# Mutating a nanobody against an XRE family transcriptional regulator

The target is an XRE family transcriptional regulator from Pseudomonadota, or possibly one domain of it. The site combines a helical surface, carrying both charged and hydrophobic side chains, with a neighbouring β-strand.

Target sequence: MRMRSELMMSLDDLIKKKAWTQAEAARHLGITQPRVSELVNGKIQLFSLDQLMTLLARAGYRVEMKVKKIRAQKRAA

Starting nanobody (VHH, 114 residues): QVQLVESGGGLVQAEGSLRLSCLVSGDVSSLLRAGWYRQAPGKQREFVARILSENATLYADSVRGRFTISKDNSKKTLYLQMGSLQPEDTAVYYCRLKYSGDYWGQGTQVTVSS

Co-folded model of the target and the binder:
Amino acid sequence: MRMRSELMMSLDDLIKKKAWTQAEAARHLGITQPRVSELVNGKIQLFSLDQLMTLLARAGYRVEMKVKKIRAQKRAA
Amino acid sequence: QVQLVESGGGLVQAEGSLRLSCLVSGDVSSLLRAGWYRQAPGKQREFVARILSENATLYADSVRGRFTISKDNSKKTLYLQMGSLQPEDTAVYYCRLKYSGDYWGQGTQVTVSS
Repeated sequence: MRMRSELMMSLDDLIKKKAWTQAEAARHLGITQPRVSELVNGKIQLFSLDQLMTLLARAGYRVEMKVKKIRAQKRAA
Repeated sequence: QVQLVESGGGLVQAEGSLRLSCLVSGDVSSLLRAGWYRQAPGKQREFVARILSENATLYADSVRGRFTISKDNSKKTLYLQMGSLQPEDTAVYYCRLKYSGDYWGQGTQVTVSS
């Protein structure tokens, strides 16, 4: 939940910084305009982590993660 | 009441390295969502890097593999380690923090000579 929220906020910030309309964002991100609306309205439950990372990559950003011994995380419940 | 002060900029030769620091003052307990932007002369300010979590960072594709963002919560300091610098990295670098508001530093100049 928290990681997806941070990625969605990054995408929303990008869209605002580029001054894209939702239609323009849809073209650049390779998704439908209704899908962009779900994104900018924060409908986190409709997006997987993989989907959000793919959208960021299409926008020219890379998420770097350290896959190591991770203590118990607050994920799903 | 939140203030950001960048430092560590300067003139460096191509392929060189610099480490930028951003000291955050005020009532701030977390550097999550803290990041770096840059603006070259005559260009729009562009994203460089941001902390997403304790184990995840976001980078612009143009700096991937060359720059490393990090933080030290106890010192309220955000860092950007810049390696393999090229002339196109020349810009004013700004730190940004989205906390209770949207805060920007005044910037630090980085100039990479060929």

None of these binders has been made or tested, so structures and outcomes alike are computed. Numbering is sequential along each chain and follows no antibody scheme. Residues belong to the binder unless identified as the target's.

At the start, CDR2 and the adjoining framework form backbone hydrogen bonds along target Gly60 to Lys66, while binder Phe47, Leu52 and Leu58 supply hydrophobic contacts. On the helical side, Arg33 pairs with target Glu6, Arg50 hydrogen-bonds to target Ser10, and Tyr37, Arg96 and Lys98 converge on target Asp13. Each trial mutates the best design so far, called the template.

## Trial 1: p.Arg50Tyr + p.Leu52Asp + p.Asn55Asp

Set against the template, the p.Arg50Tyr + p.Leu52Asp + p.Asn55Asp variant has inferior predicted binding. In the template, Arg50 bonds to target Ser10, Leu52 rests against target Met3, Leu7 and Val63, and the Asn55 backbone pairs with target Lys66. The variant cannot be placed reliably. Burying a carboxylate at position 52 is a plausible cost, but the mutations are not separated.

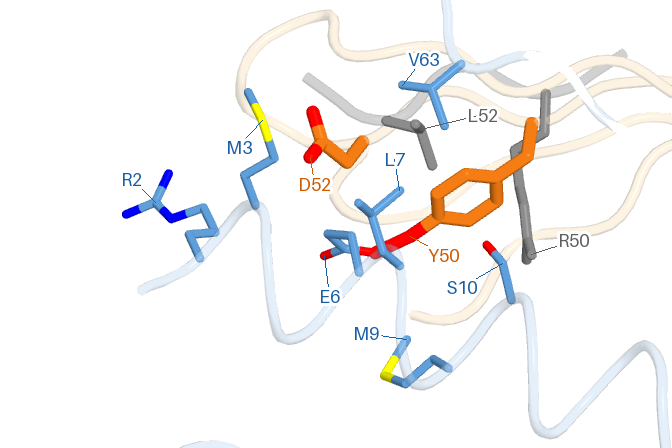
Binder p.Leu52Asp and p.Arg50Tyr, with old side chains in gray, new ones in orange, and target residues including Met3, Leu7, Ser10 and Val63 in blue. Here and below, any dashes link polar atoms that lie close in one sampled model; a bond that most other predictions lack is treated as absent in the text.

## Trial 2: p.Thr57Ser

Following p.Thr57Ser, the complex is predicted to be more stable, and the variant becomes the template. This CDR2 residue loses a methyl group but keeps its backbone hydrogen bond to target Glu64. Elsewhere, binder Arg64 gains a salt bridge to that glutamate, and Ala56 loses contact with target Met3. Whether these indirect shifts explain the gain is unclear.

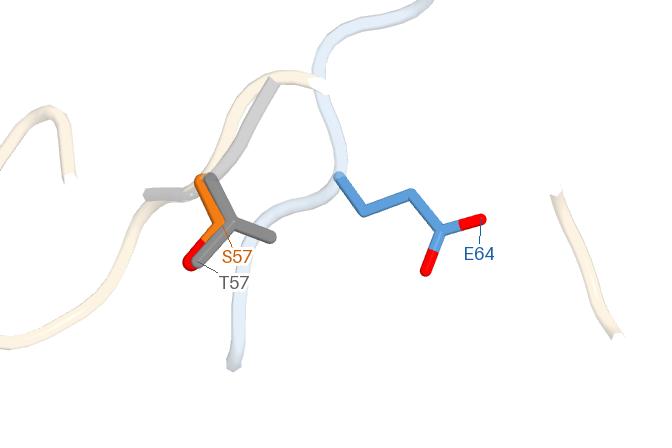
Binder p.Thr57Ser beside target Glu64.

## Trial 3: p.Arg33Lys

Modelling suggests that, upon p.Arg33Lys, the binder loses much of its affinity. Arg33 in CDR1 lies against target Glu6 and Met9 and forms a salt bridge with the glutamate. The lysine variant has no dependable binding geometry. Since charge is conserved, arginine's longer reach or its flat, hydrogen-bonding guanidinium group probably matters.

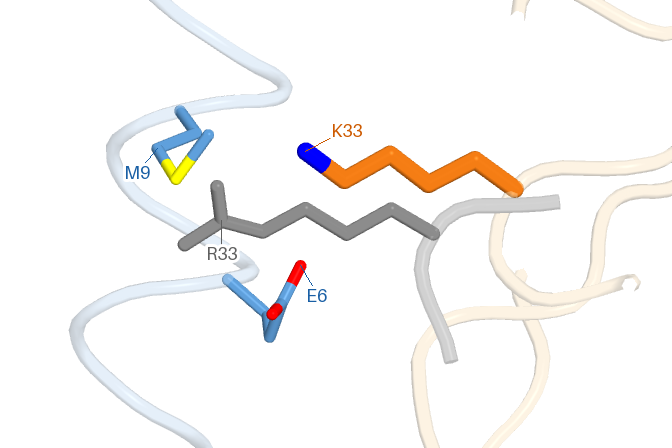
Binder p.Arg33Lys with target Glu6 and Met9.

## Trial 4: p.Leu32Pro + p.Asn55Asp + p.Ser57Thr

The p.Leu32Pro + p.Asn55Asp + p.Ser57Thr variant is expected to bind less tightly than the template. Asp55 keeps the backbone bond to target Lys66 and adds a salt bridge to target Lys68. Thr57 retains its backbone pairing, while the indirect shifts of trial 2 reverse. Position 32 in CDR1 makes no lasting contact before or after. The new charge pair is not enough to carry this combination.

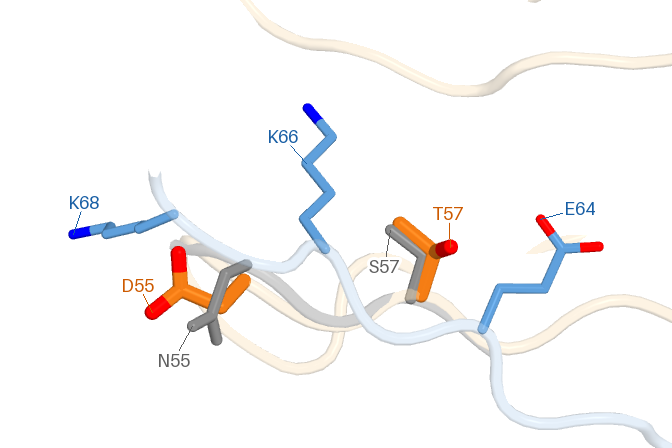
Binder p.Asn55Asp and p.Ser57Thr along target Glu64, Lys66 and Lys68.

## Trial 5: p.Leu52Lys

When binding is computed for p.Leu52Lys, the variant binds far less strongly than the template. Leu52 sits among target Met3, Glu6, Leu7 and Val63, and no convincing complex emerges with lysine. Despite the nearby glutamate, this patch is mostly nonpolar and probably cannot repay the cost of stripping water from a charged amine.

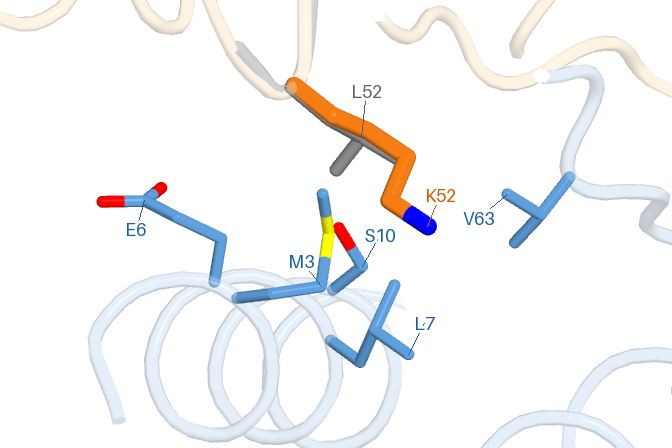
Binder p.Leu52Lys, overlaid on the earlier design's pose, among target Met3, Glu6, Leu7, Ser10 and Val63.

## Trial 6: p.Leu52Phe

Compared with the template, p.Leu52Phe gives far inferior predicted binding. Phenylalanine is hydrophobic enough for leucine's place by target Leu7 and Val63, yet the variant's placement is uncertain. Shape seems to count as well, and a broad, rigid ring may not fit where a branched aliphatic chain does.

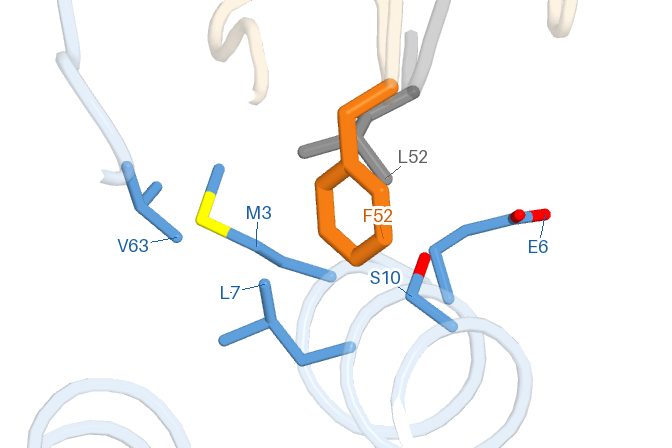
Binder p.Leu52Phe among target Met3, Glu6, Leu7, Ser10 and Val63.

## Trial 7: p.Ser53Asn + p.Tyr59Lys + p.Arg96Gly

After p.Ser53Asn + p.Tyr59Lys + p.Arg96Gly, the modelled complex is less stable. Position 53 only grazes target Met3 either way. Lys59 keeps the backbone bond to target Arg62 and forms a salt bridge with target Glu64, while binder Arg64 loses its own. In CDR3, Gly96 gives up a salt bridge to target Asp13 but removes a positive charge near target Lys17, which binder Trp104 now contacts. Glycine may also loosen the loop, though no single cause is isolated.

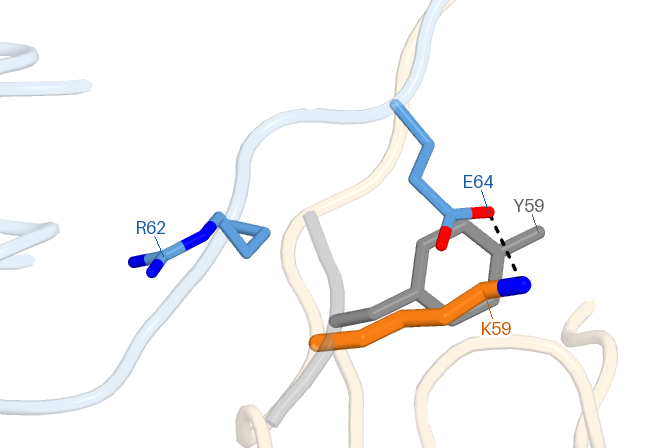
Binder p.Tyr59Lys beside target Arg62 and Glu64.

## Trial 8: p.Asn55Arg + p.Leu58Phe + p.Arg96Tyr

Modelling suggests a large loss of affinity upon p.Asn55Arg + p.Leu58Phe + p.Arg96Tyr. The variant yields no trustworthy structure, so the clues come from the template. Leu58 nestles against target Leu56, Tyr61 and Val63, where a ring could be crowded. Arg55 would bring positive charge near target Lys66 and Lys68, and Tyr96 cannot keep the salt bridge to target Asp13.

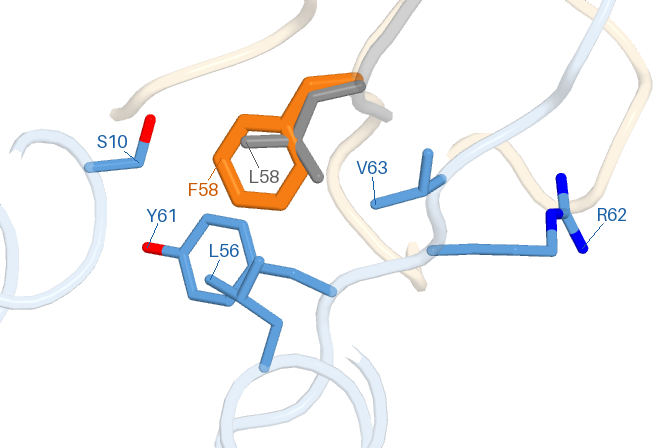
Binder p.Leu58Phe with target residues including Leu56, Tyr61 and Val63.

## Trial 9: p.Tyr59Val

The p.Tyr59Val variant is predicted to bind more tightly than the template, and Val59 is carried forward with Ser57. Valine preserves the backbone bond to target Arg62 and the contact with target Glu64, and now also leans against that arginine. Its β-branched side chain favors an extended backbone, which may suit this stretch of CDR2. The salt bridge from binder Arg64 to target Glu64 disappears, so it looks dispensable.

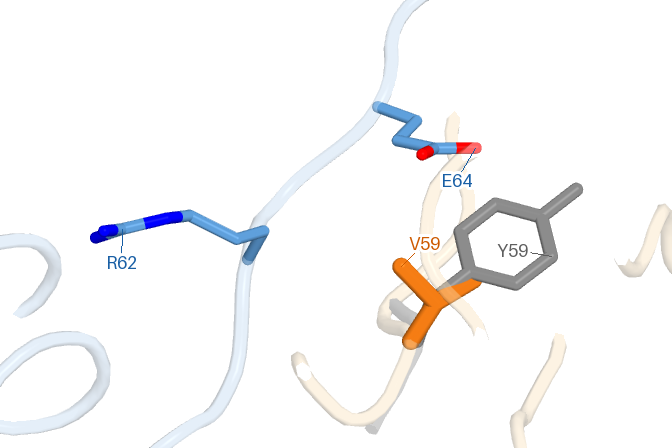
Binder p.Tyr59Val beside target Arg62 and Glu64.

## Trial 10: p.Leu32Val + p.Val59Ile + p.Asp102Pro

Assessed for binding, p.Leu32Val + p.Val59Ile + p.Asp102Pro is predicted to be far weaker than the template. Ile59 keeps the backbone bond to target Arg62 but loses valine's packing against it. Position 32 trades a faint contact with target Arg2 for one with target Glu6, and Arg50 moves its salt bridge from target Glu6 to target Asp13. These modest changes do not explain so large a drop. Pro102 makes no persistent contact but might distort CDR3.

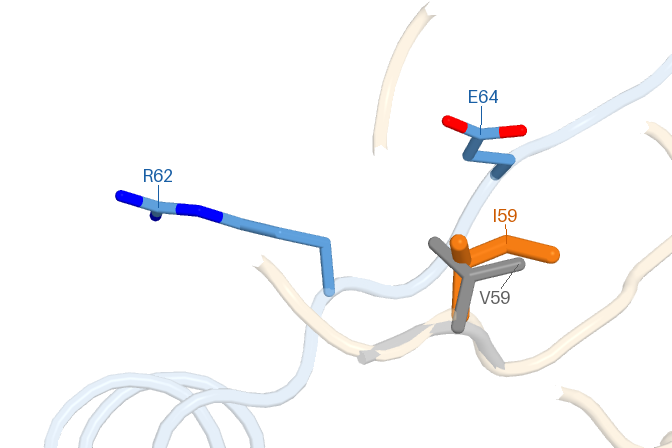
Binder p.Val59Ile beside target Arg62 and Glu64.

## Trial 11: p.Arg33Val + p.Arg50Tyr + p.Ala56Tyr

Against the template, the computed binding of p.Arg33Val + p.Arg50Tyr + p.Ala56Tyr is far inferior. Both arginines pair with target Glu6 in the template, Arg50 also bonds to target Ser10, and Ala56 touches target Met65. The new contacts cannot be assigned with confidence. Lost charge pairing and added aromatic bulk are both reasonable suspects.

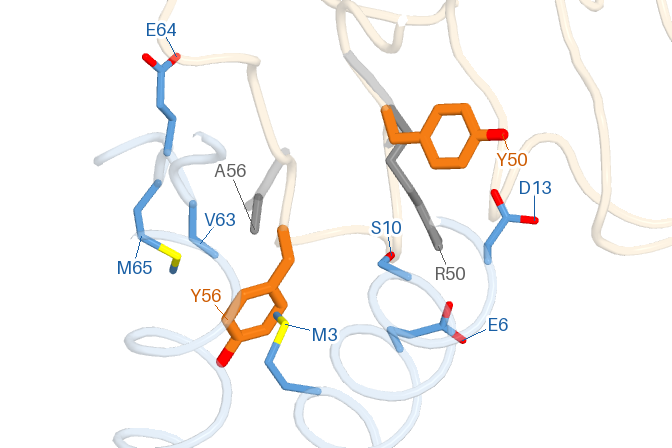
Binder p.Ala56Tyr and p.Arg50Tyr, overlaid on the earlier design's pose, with target residues including Met3, Glu6, Ser10 and Met65.

## Trial 12: p.Asn55Asp + p.Arg96His + p.Lys98Leu

Following p.Asn55Asp + p.Arg96His + p.Lys98Leu, the predicted complex is more stable, and all three mutations enter the template. Asp55 keeps the backbone bond to target Lys66. CDR3 gives up its salt bridges to target Asp13: His96 just brushes target Lys17, and Leu98 lies against target Met9 and Asp13. Arg50 switches from target Glu6 to target Asp13, and Ala60 gains contact with target Tyr61.

Added packing and less repulsion from target Lys17 may outweigh both the lost bridges and the new closeness of binder Asp102 to target Asp13. The credit belongs to the set.

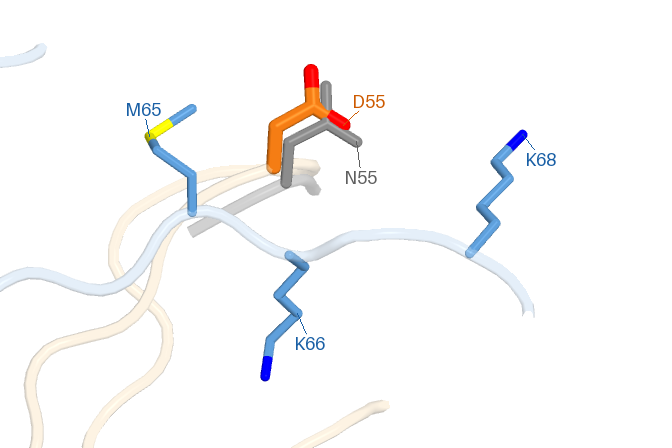
Binder p.Asn55Asp near target Met65, Lys66 and Lys68.

## Trial 13: p.Arg33Tyr

Upon p.Arg33Tyr, modelling suggests that affinity falls sharply. Tyrosine still lies against target Glu6 and Met9, but the salt bridge is gone. Together with the lysine result, this implies that neither packing nor charge alone suffices here, and that arginine supplies both in a suitable geometry.

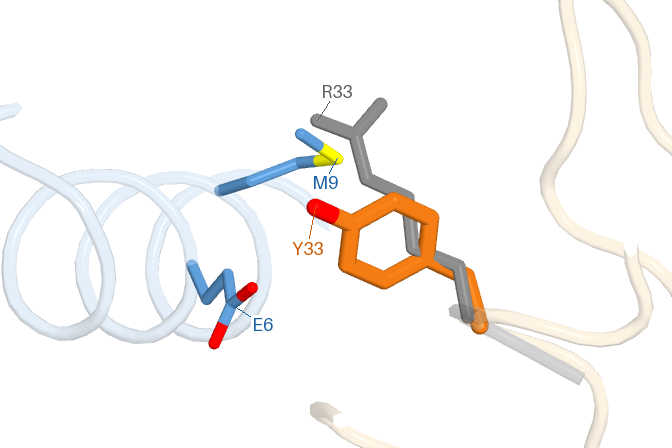
Binder p.Arg33Tyr with target Glu6 and Met9.

## Trial 14: p.Ala56Leu + p.Leu58Trp + p.Asp102Gln

The p.Ala56Leu + p.Leu58Trp + p.Asp102Gln variant is expected to bind far less tightly than the template. Its bound arrangement is unresolved. Ala56, next to target Met65, and Leu58, against target Leu56, Tyr61 and Val63, both become larger, so crowding is plausible, as in trial 8. Neutral Gln102 would ease repulsion from target Asp13 but forfeit a salt bridge to target Lys17.

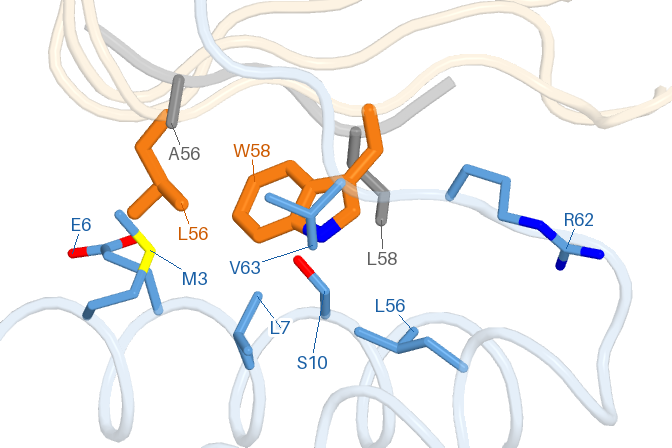
Binder p.Leu58Trp and p.Ala56Leu, overlaid on the earlier design's pose, with target residues including Met3, Leu7, Leu56 and Val63.

## Trial 15: p.Asp55Ser

When binding is computed for p.Asp55Ser, the variant binds about as strongly as the template, which keeps Asp55. Either residue makes the backbone hydrogen bond to target Lys66. That bond needs no side-chain charge, and aspartate's charge appears to add little.

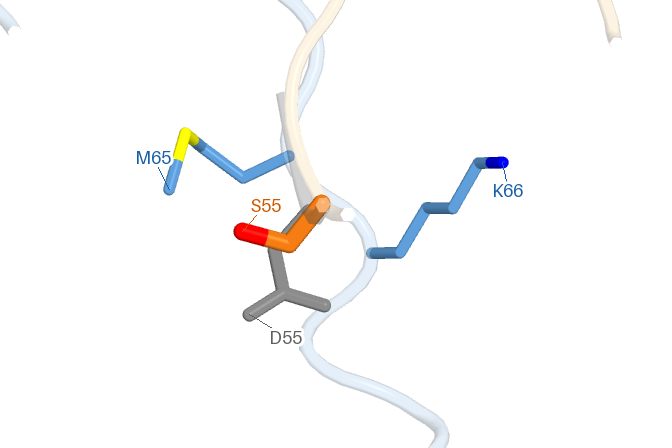
Binder p.Asp55Ser near target Met65 and Lys66.

## Trial 16: p.Leu32Pro + p.Ser53Thr + p.Ser57Thr

Set against the template, p.Leu32Pro + p.Ser53Thr + p.Ser57Thr has superior predicted binding and is carried forward. Where Ser53 only skims target Met3, the larger Thr53 settles against target Arg2. Thr57 keeps the backbone bond to target Glu64, Ala56 regains target Met3, and position 32 still lacks a lasting contact.

The same mutations at 32 and 57 belong to the losing set in trial 4. The difference could lie in Thr53 or in the changed template, and this trial cannot tell which.

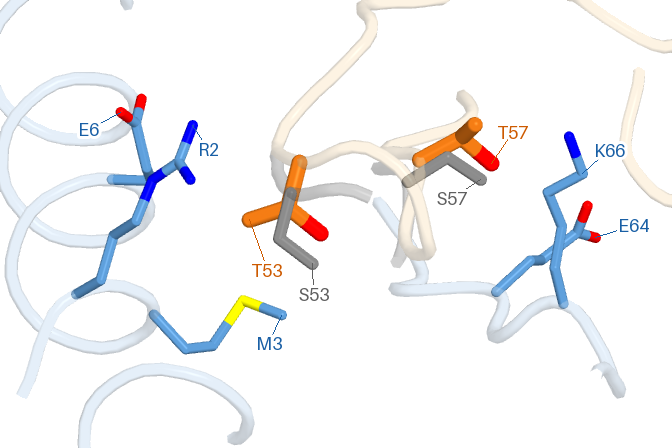
Binder p.Ser57Thr and p.Ser53Thr with target residues including Arg2, Met3 and Glu64.

## The resulting design

The trial 16 variant is the overall best: QVQLVESGGGLVQAEGSLRLSCLVSGDVSSLPRAGWYRQAPGKQREFVARILTEDATLVADSVRGRFTISKDNSKKTLYLQMGSLQPEDTAVYYCHLLYSGDYWGQGTQVTVSS

It differs from the start by p.Leu32Pro + p.Ser53Thr + p.Asn55Asp + p.Tyr59Val + p.Arg96His + p.Lys98Leu, with position 57 back at threonine. Its predicted binding is far better than the starting nanobody's, and its interface is modelled with confidence.

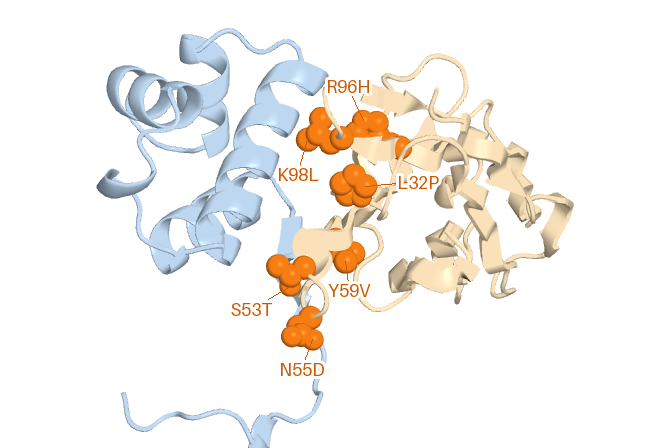
The whole final complex, with the target in pale blue, the binder in pale orange, and side chains that differ from the start as orange spheres.

## What this target wants from a binder

The predictions favor backbone pairing from binder positions 55, 57, 59 and 61 to target Lys66, Glu64, Arg62 and Gly60, respectively. Compact side chains suit this stretch: aspartate or serine at 55, serine or threonine at 57 depending on context, and valine at 59.

They also favor leucines at 52 and 58 on the hydrophobic surface around target Val63, and arginine at 33 against target Glu6 and Met9. Arg50 and Tyr37 serve the polar patch at target Ser10 and Asp13. With those in place, CDR3 can trade its positive charges for His96 and Leu98, although these, like Thr53, are supported only in combination.

The clearest things to avoid are lysine or tyrosine at 33, and a charge or an aromatic ring at 52. Tyrosine at 50 and bulkier residues at 56 or 58 also look unfavorable, on the weaker evidence of combined mutations. An extra salt bridge is no guarantee of better predicted binding.